# Reshaping a nanobody against alkyl hydroperoxide reductase subunit F

The target is an alkyl hydroperoxide reductase F subunit domain protein from Gammaproteobacteria.

Target sequence: MLDQNIKTQLKAYLERLESPIELVAALDESDKAAQIKELVTEIAELSDKVTARFDGNNTRRPSFGVAKAGEQPRVFFAGLPMGHEFTSLILALLQVSGYAPKVSDEVLKPD

Starting nanobody, numbered sequentially along the chain: QVQLVESGGGLVQAGGSLRLSCAASGLTSSIGVMAWFRRAPGKEREFVAAINRILGGTYYADSVKGRFTISRDHAKNTVSLQMNSLRPEDTAVYYCAAGRGDSLILPRGDEDYEYWGQGTRVTVSA

Predicted starting complex, target first:
Amino acid sequence: MLDQNIKTQLKAYLERLESPIELVAALDESDKAAQIKELVTEIAELSDKVTARFDGNNTRRPSFGVAKAGEQPRVFFAGLPMGHEFTSLILALLQVSGYAPKVSDEVLKPD
Amino acid sequence: QVQLVESGGGLVQAGGSLRLSCAASGLTSSIGVMAWFRRAPGKEREFVAAINRILGGTYYADSVKGRFTISRDHAKNTVSLQMNSLRPEDTAVYYCAAGRGDSLILPRGDEDYEYWGQGTRVTVSA
Repeated sequence: MLDQNIKTQLKAYLERLESPIELVAALDESDKAAQIKELVTEIAELSDKVTARFDGNNTRRPSFGVAKAGEQPRVFFAGLPMGHEFTSLILALLQVSGYAPKVSDEVLKPD
Repeated sequence: QVQLVESGGGLVQAGGSLRLSCAASGLTSSIGVMAWFRRAPGKEREFVAAINRILGGTYYADSVKGRFTISRDHAKNTVSLQMNSLRPEDTAVYYCAAGRGDSLILPRGDEDYEYWGQGTRVTVSA
């Protein structure tokens, strides 16, 4: 699903994770659920601080949550977060892990 | 209107350094990525380096990694390319480019950049 340029850059961002995180998927049997499964699996392969689980209990299916390891998910995606939403996914991974991007605060101010 | 003006090109001996600058005007909050491309004589335009405004993430072509540094001056809306350990194969017209969005994944294709400068020539002699 992710091309090699995306994987290279995503792997570099995942080095900023401050604690282990989990991608907790709640899937049905739809094609979108299969794509979500592929995506969270690929992300987990890029960092030993990321684990994918498929025992999510969110009533909205397919979906997945982002959680600090051992905690409840705090951020949810109710679809495949590609295109514009991919930046939101990366930021969620970092922020849920405890990363506090001071450079991000400055960049996000102008809007 | 977004306008990009490159400067700092010139003639330099191999092993030397140059610093390119790109002055941007008319930038909006929707311009989130800036990049440098180059075109050598008889070759296609190729990606050199990019930087995003969100986290300051950078991405370099393998051929320049470790020798070139892209940086951004937040106060002046300028992007710079510090080029060290220059080689004759770095001879090219260097173009500044800007792209829309808040993407943390920096594109390498010139089709992903909407705005372009006229270019500045860099010649590296043996």

Every structure and binding outcome here is computed rather than measured.

## Design 1: Gly57Ala/Ile105Leu

In the nanobody, Gly57 of CDR2 grazes target Tyr13 and Arg16, while Ile105 of CDR3 nestles against target Ile6, Gln9, Phe86 and Ile90. Modeling suggests that, with Gly57Ala/Ile105Leu, the binder loses affinity, so the starting sequence remains the current lead. No reliable pose emerges. The largely hydrophobic patch may prefer isoleucine's shape, but either swap could be responsible.

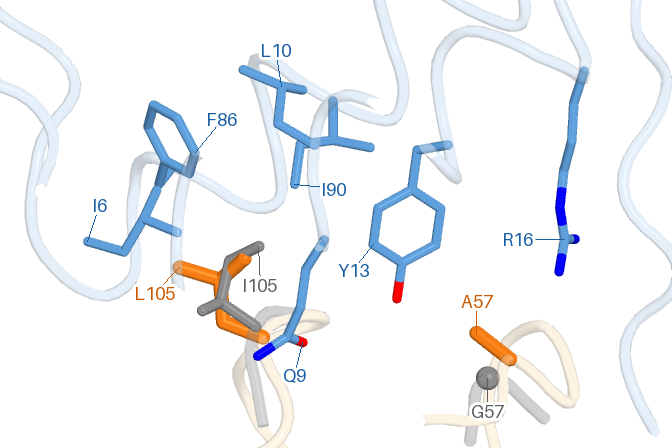
Gly57Ala/Ile105Leu near target Ile6, Gln9, Tyr13 and Phe86, with old side chains gray, new ones orange and target residues blue. In every panel, a dashed line is a polar contact in that particular model; the description keeps to bonds found in a majority of the models.

## Design 2: Leu104Ala/Leu106Ile

Both CDR3 leucines form backbone hydrogen bonds, Leu104 with target Tyr13 and Thr87, and Leu106 with target Gln9. Leu104 also rests against target Tyr13, Thr87, Ile90 and Leu91. Here's the takeaway for Leu104Ala/Leu106Ile: predicted binding deteriorates sharply, and the pair is set aside. Without a trustworthy pose, the contacts cannot explain why.

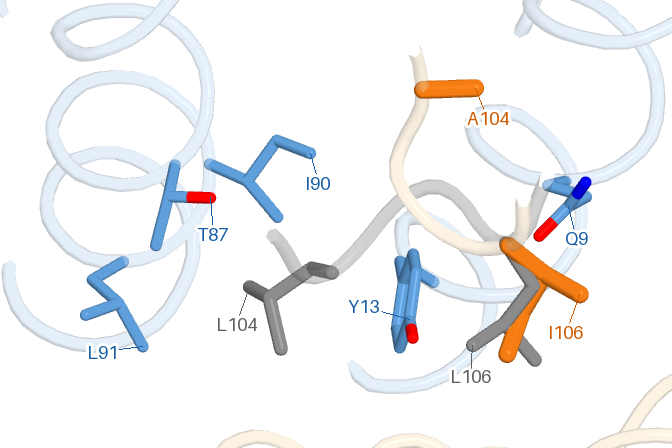
Leu104Ala/Leu106Ile laid onto the earlier pose, near target Gln9, Tyr13 and Thr87.

## Design 3: Leu106Ile/Arg108Trp

Binder Leu106 holds target Gln9 through its backbone, and binder Arg108 lies against target Asn5. Leu106Ile/Arg108Trp is likely a major setback, and the current lead stays. The binder cannot be placed with confidence. A rigid indole may fit poorly beside the small, polar Asn5, though this design does not separate the swaps.

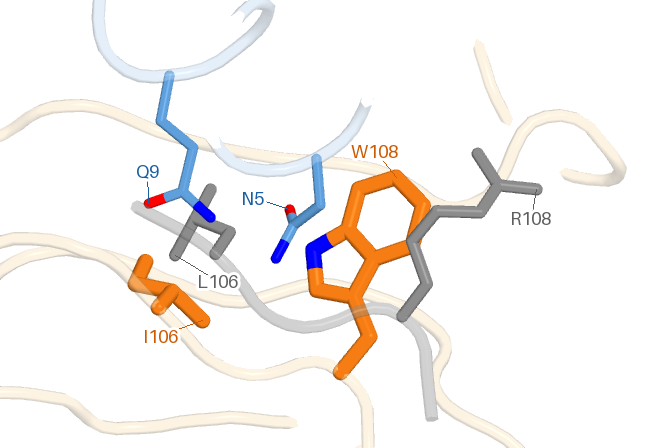
Leu106Ile/Arg108Trp beside target Asn5 and Gln9.

## Design 4: Arg53Phe/Ile54Leu

In CDR2, Arg53 brushes target Val107 and Pro110, and Ile54 brushes target Val103 and Ser104. Against the target, the Arg53Phe/Ile54Leu form is predicted to perform better than the current lead, and both swaps carry forward.

Leu54 now settles against target Val103, while Phe53 makes no lasting contact. Leucine may reach the valine more easily, and removing a charge near nonpolar residues may help, but neither swap can take the credit alone.

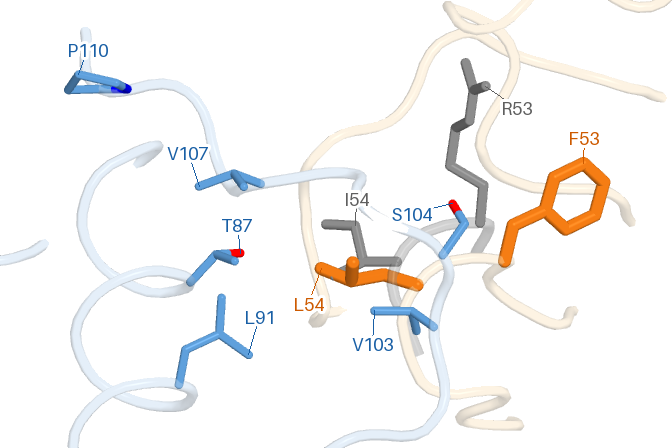
Arg53Phe/Ile54Leu near target Val103, Ser104, Val107 and Pro110.

## Design 5: Tyr59Lys/Asp102Trp

Tyr59 of CDR2 hydrogen-bonds to target Asn5 and leans on both Asn5 and Gln9. Asp102 of CDR3 only skims target His84 and Thr87. Tyr59Lys/Asp102Trp is a large predicted loss for binding and is dropped. No dependable pose results, perhaps because lysine cannot replace the ring's flat surface, or because tryptophan crowds the interface edge.

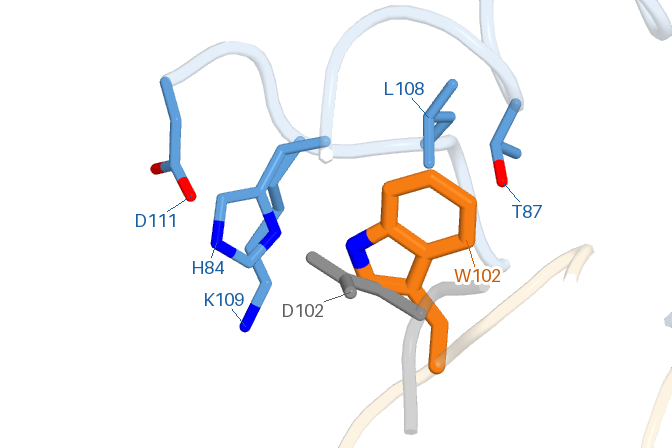
Asp102Trp laid onto the earlier pose, near target His84 and Thr87.

## Design 6: Leu55Trp/Leu104Ile

Leu55 of CDR2 touches target Tyr13 and makes a backbone hydrogen bond with target Arg16. Binder Leu104 meets the same tyrosine, along with target Thr87, Ile90 and Leu91. Scoring Leu55Trp/Leu104Ile suggests much poorer binding, so the current lead stands. The bound arrangement is uncertain, but added bulk and altered branching could disturb the fit around Tyr13.

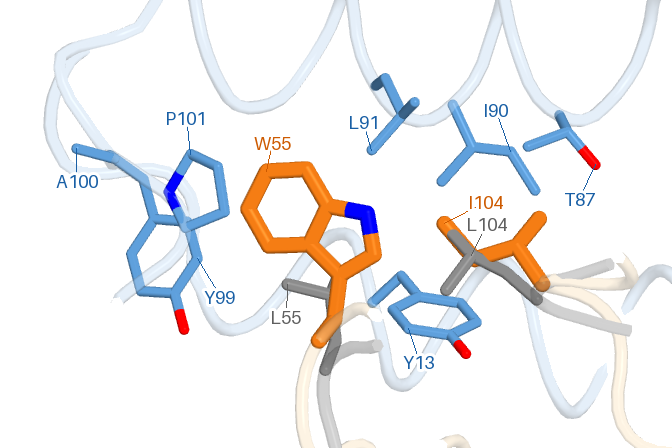
Leu55Trp/Leu104Ile among target Tyr13, Thr87, Leu91 and Pro101.

## Design 7: Leu55Phe/Asp102Leu

Binder Leu55 engages target Tyr13 and Arg16, while binder Asp102 sits at the fringe of target His84 and Thr87. Modeling suggests that Leu55Phe/Asp102Leu costs the binder a great deal of affinity, and neither swap is kept. No convincing pose appears. Position 55 may lack room for a ring, although losing the aspartate could also matter.

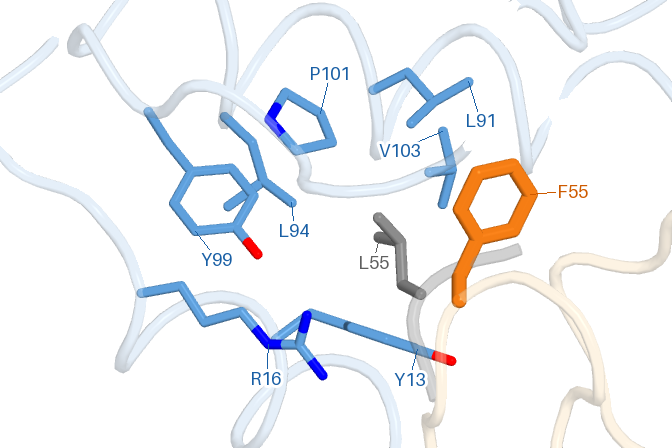
Leu55Phe laid onto the earlier pose, near target Tyr13, Arg16 and Leu91.

## Design 8: Tyr59His/Leu104Phe

Binder Tyr59 contacts target Asn5 and Gln9, and binder Leu104 bridges the target helices bearing Tyr13 and Thr87. The takeaway for Tyr59His/Leu104Phe is that computed binding falls steeply, leaving the current lead in place. The model finds no settled pose. Phenylalanine may be too large for the space between those helices, but histidine's part is not isolated here.

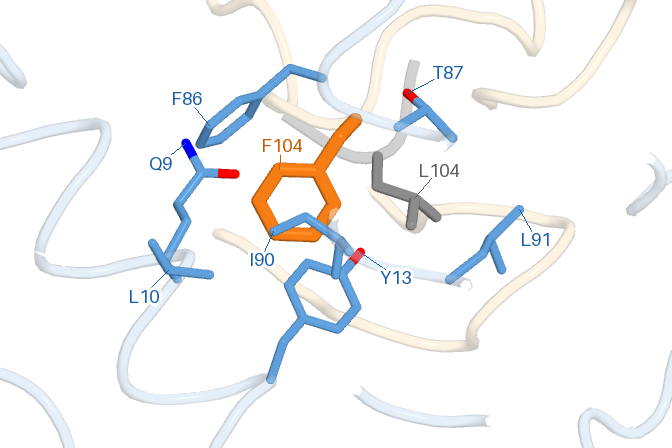
Leu104Phe among target Tyr13, Phe86, Thr87 and Ile90.

## Design 9: Tyr59His/Leu104Val

The same binder residues change again: Tyr59, beside target Asn5 and Gln9, and Leu104, against target Tyr13, Thr87, Ile90 and Leu91. Tyr59His/Leu104Val is likely a wash and is not adopted.

His59 keeps the Asn5 hydrogen bond and the Gln9 contact. Val104 no longer reaches Leu91 but preserves the backbone bonds to Tyr13 and Thr87. Because His59 is shared with Design 8, the comparison points to phenylalanine as the problem there.

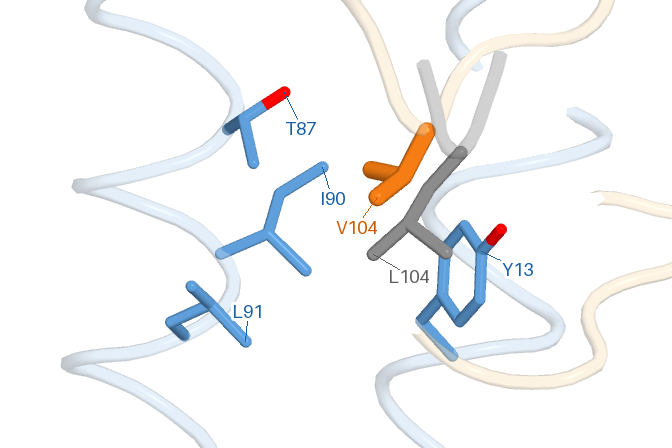
Leu104Val beside target Tyr13, Thr87, Ile90 and Leu91.

## Design 10: Ser103Ile/Leu106Pro

In CDR3, Ser103 lightly touches target Thr87, and the Leu106 backbone bonds to target Gln9. Ser103Ile/Leu106Pro is a heavy loss for modeled binding and is discarded. There is no firm pose to inspect. Proline lacks an amide hydrogen and restricts the backbone, so it could disrupt the Gln9 bond, though Ile103 may contribute.

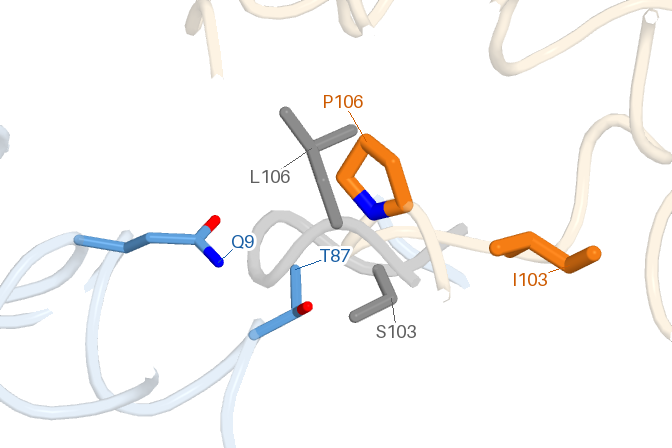
Ser103Ile/Leu106Pro laid onto the earlier pose, beside target Gln9 and Thr87.

## Design 11: Leu104Trp

Binder Leu104 fills the space bounded by target Tyr13, Thr87, Ile90 and Leu91. Scoring Leu104Trp suggests far poorer binding, and leucine stays. No reliable pose forms, and this time a single swap is responsible. The indole probably cannot fit while the backbone remains close enough to bond with Tyr13 and Thr87.

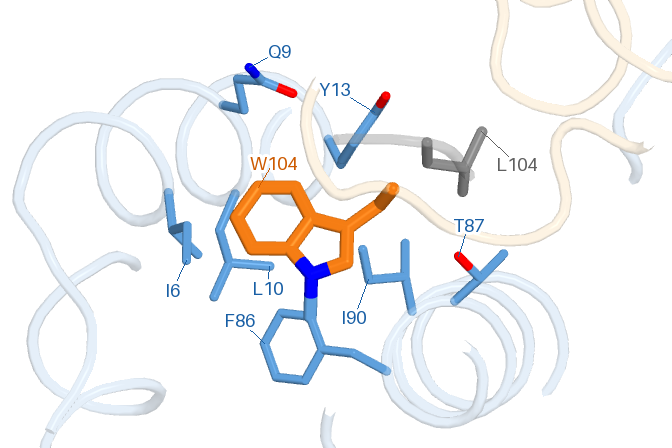
Leu104Trp among target Gln9, Tyr13, Thr87 and Ile90.

## Design 12: Leu106Ile

Binder Leu106 meets the target through its backbone hydrogen bond to Gln9. The Leu106Ile form is predicted to outperform the current lead and takes its place.

Ile106 keeps that bond, and binder Arg108 regains contact with target Asn5. A beta-branched side chain may steady this stretch of CDR3. The losses in Designs 2 and 3 therefore seem to reflect the accompanying swaps or the earlier sequence background.

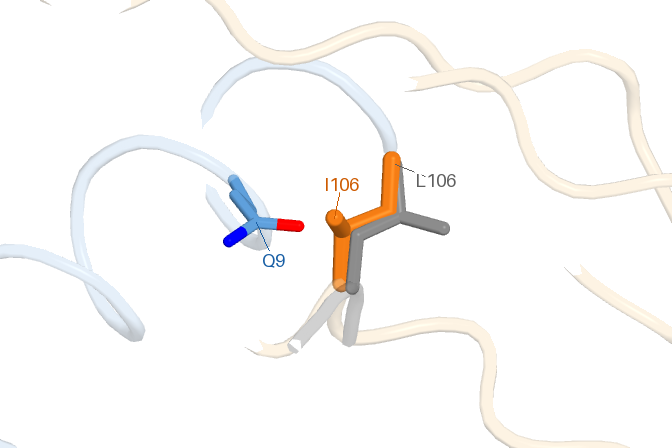
Leu106Ile beside target Gln9.

## Design 13: Leu55Tyr/Ile106Ser

Binder Leu55 now lies against target Tyr13, Leu91 and Pro101, with its backbone bonded to Arg16, while binder Ile106 bonds to target Gln9. Modeling suggests that affinity drops greatly with Leu55Tyr/Ile106Ser, so the current lead is unchanged. The pose is unresolved. Another ring at 55 may crowd its neighbors, or serine may loosen CDR3.

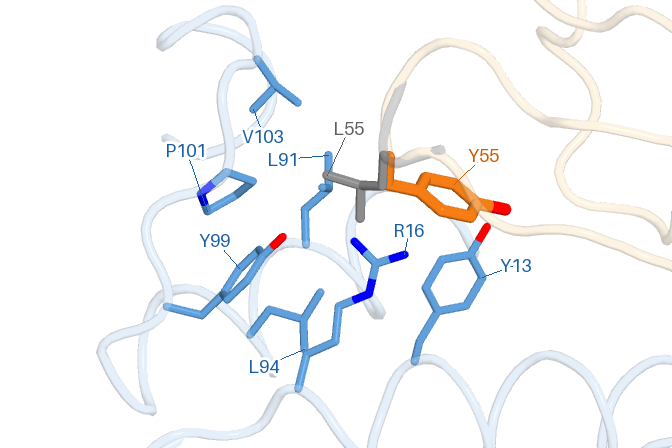
Leu55Tyr laid onto the earlier pose, near target Tyr13, Arg16, Leu91 and Pro101.

## Design 14: Gly99Glu/Leu104Ala

In CDR3, Gly99 has no persistent target contact, whereas Leu104 touches target Tyr13, Thr87, Ile90 and Leu91. Here's the takeaway for Gly99Glu/Leu104Ala: predicted binding improves, and both swaps join the current lead.

Ala104 gives up Ile90 and Leu91 but retains its packing and backbone bonds with Tyr13 and Thr87, suggesting that these matter more than bulk. Glu99 forms no steady contact, although replacing glycine might stiffen the loop. The contacts do not explain the gain. Both swaps from Design 2 are now present, which shows how much an outcome can depend on the surrounding sequence.

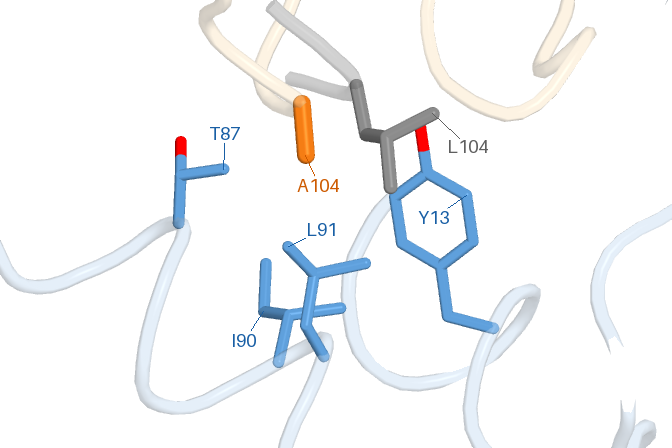
Leu104Ala near target Tyr13, Thr87, Ile90 and Leu91.

## Design 15: Asn52Trp

Asn52 of CDR2 makes only glancing contact with target Tyr13. Asn52Trp is likely a severe setback, so asparagine remains. The model cannot place this variant confidently. A light contact need not mean spare room, and tryptophan may intrude where binder Leu55 and Ala104 meet the tyrosine.

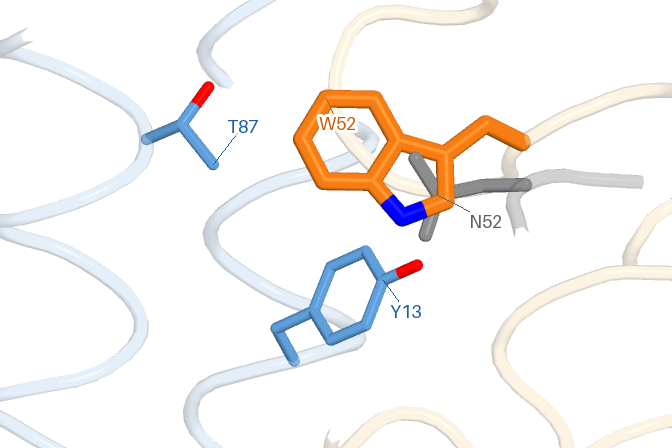
Asn52Trp beside target Tyr13 and Thr87.

## Design 16: Ala104His

Binder Ala104 sits against target Tyr13 and Thr87, bonding to both through its backbone. Against the target, the Ala104His form is expected to perform far worse than the current lead, and alanine is kept. No credible pose emerges. As with phenylalanine and tryptophan, the ring seems too bulky for this site.

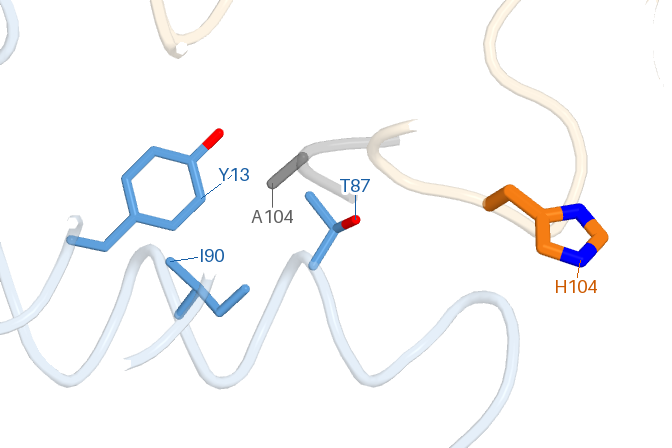
Ala104His laid onto the earlier pose, near target Tyr13, Thr87 and Ile90.

## Design 17: Val33Ser/Arg108Thr

Val33 of CDR1 has no stable target contact, and Arg108 of CDR3 rests on target Asn5. Val33Ser/Arg108Thr is a predicted gain for binding, and both swaps are retained.

Ser33 likewise makes no stable contact, Thr108 only grazes Asn5, and binder Tyr59 loses its hydrogen bond to that residue. These changes do not account for the improvement, which could be an indirect effect of either swap.

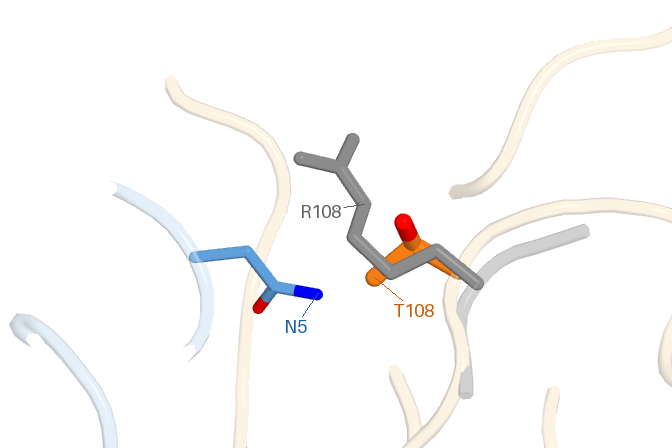
Arg108Thr beside target Asn5.

## What this target wants from a binder

Design 17 is the best overall, with a confidently modeled interface and far better predicted binding than the start. It carries Val33Ser/Arg53Phe/Ile54Leu/Gly99Glu/Leu104Ala/Leu106Ile/Arg108Thr.

Final sequence: QVQLVESGGGLVQAGGSLRLSCAASGLTSSIGSMAWFRRAPGKEREFVAAINFLLGGTYYADSVKGRFTISRDHAKNTVSLQMNSLRPEDTAVYYCAAERGDSAIIPTGDEDYEYWGQGTRVTVSA

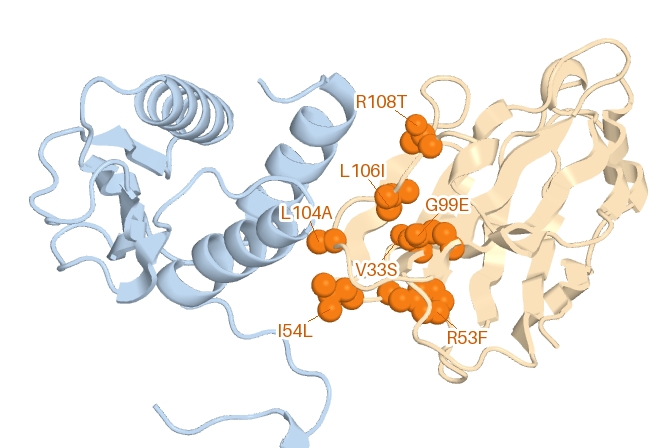
The final complex, with the target pale blue, the binder pale orange and side chains that differ from the start as orange spheres.

The predictions favor a CDR3 backbone held close to the target's helices, with binder position 104 hydrogen-bonded to target Tyr13 and Thr87, and position 106 to target Gln9. They favor a compact aliphatic residue at 104 and isoleucine at 106, flanking an Ile105 that covers target Ile6, Gln9, Phe86 and Ile90.

In CDR2, they favor Leu55, which lies against target Tyr13 and Leu91 and bonds to Arg16 through its backbone. A polar ring at 59 suits the target surface around Asn5 and Gln9. The peripheral swaps at binder positions 33, 53, 54, 99 and 108 are supported only as members of pairs.

The predictions most clearly disfavor rings at binder position 104 and tryptophan at 52. Aromatics at 55, lysine at 59, large hydrophobic residues at 102, proline or serine at 106 and tryptophan at 108 also look risky, though each is tested only alongside another swap.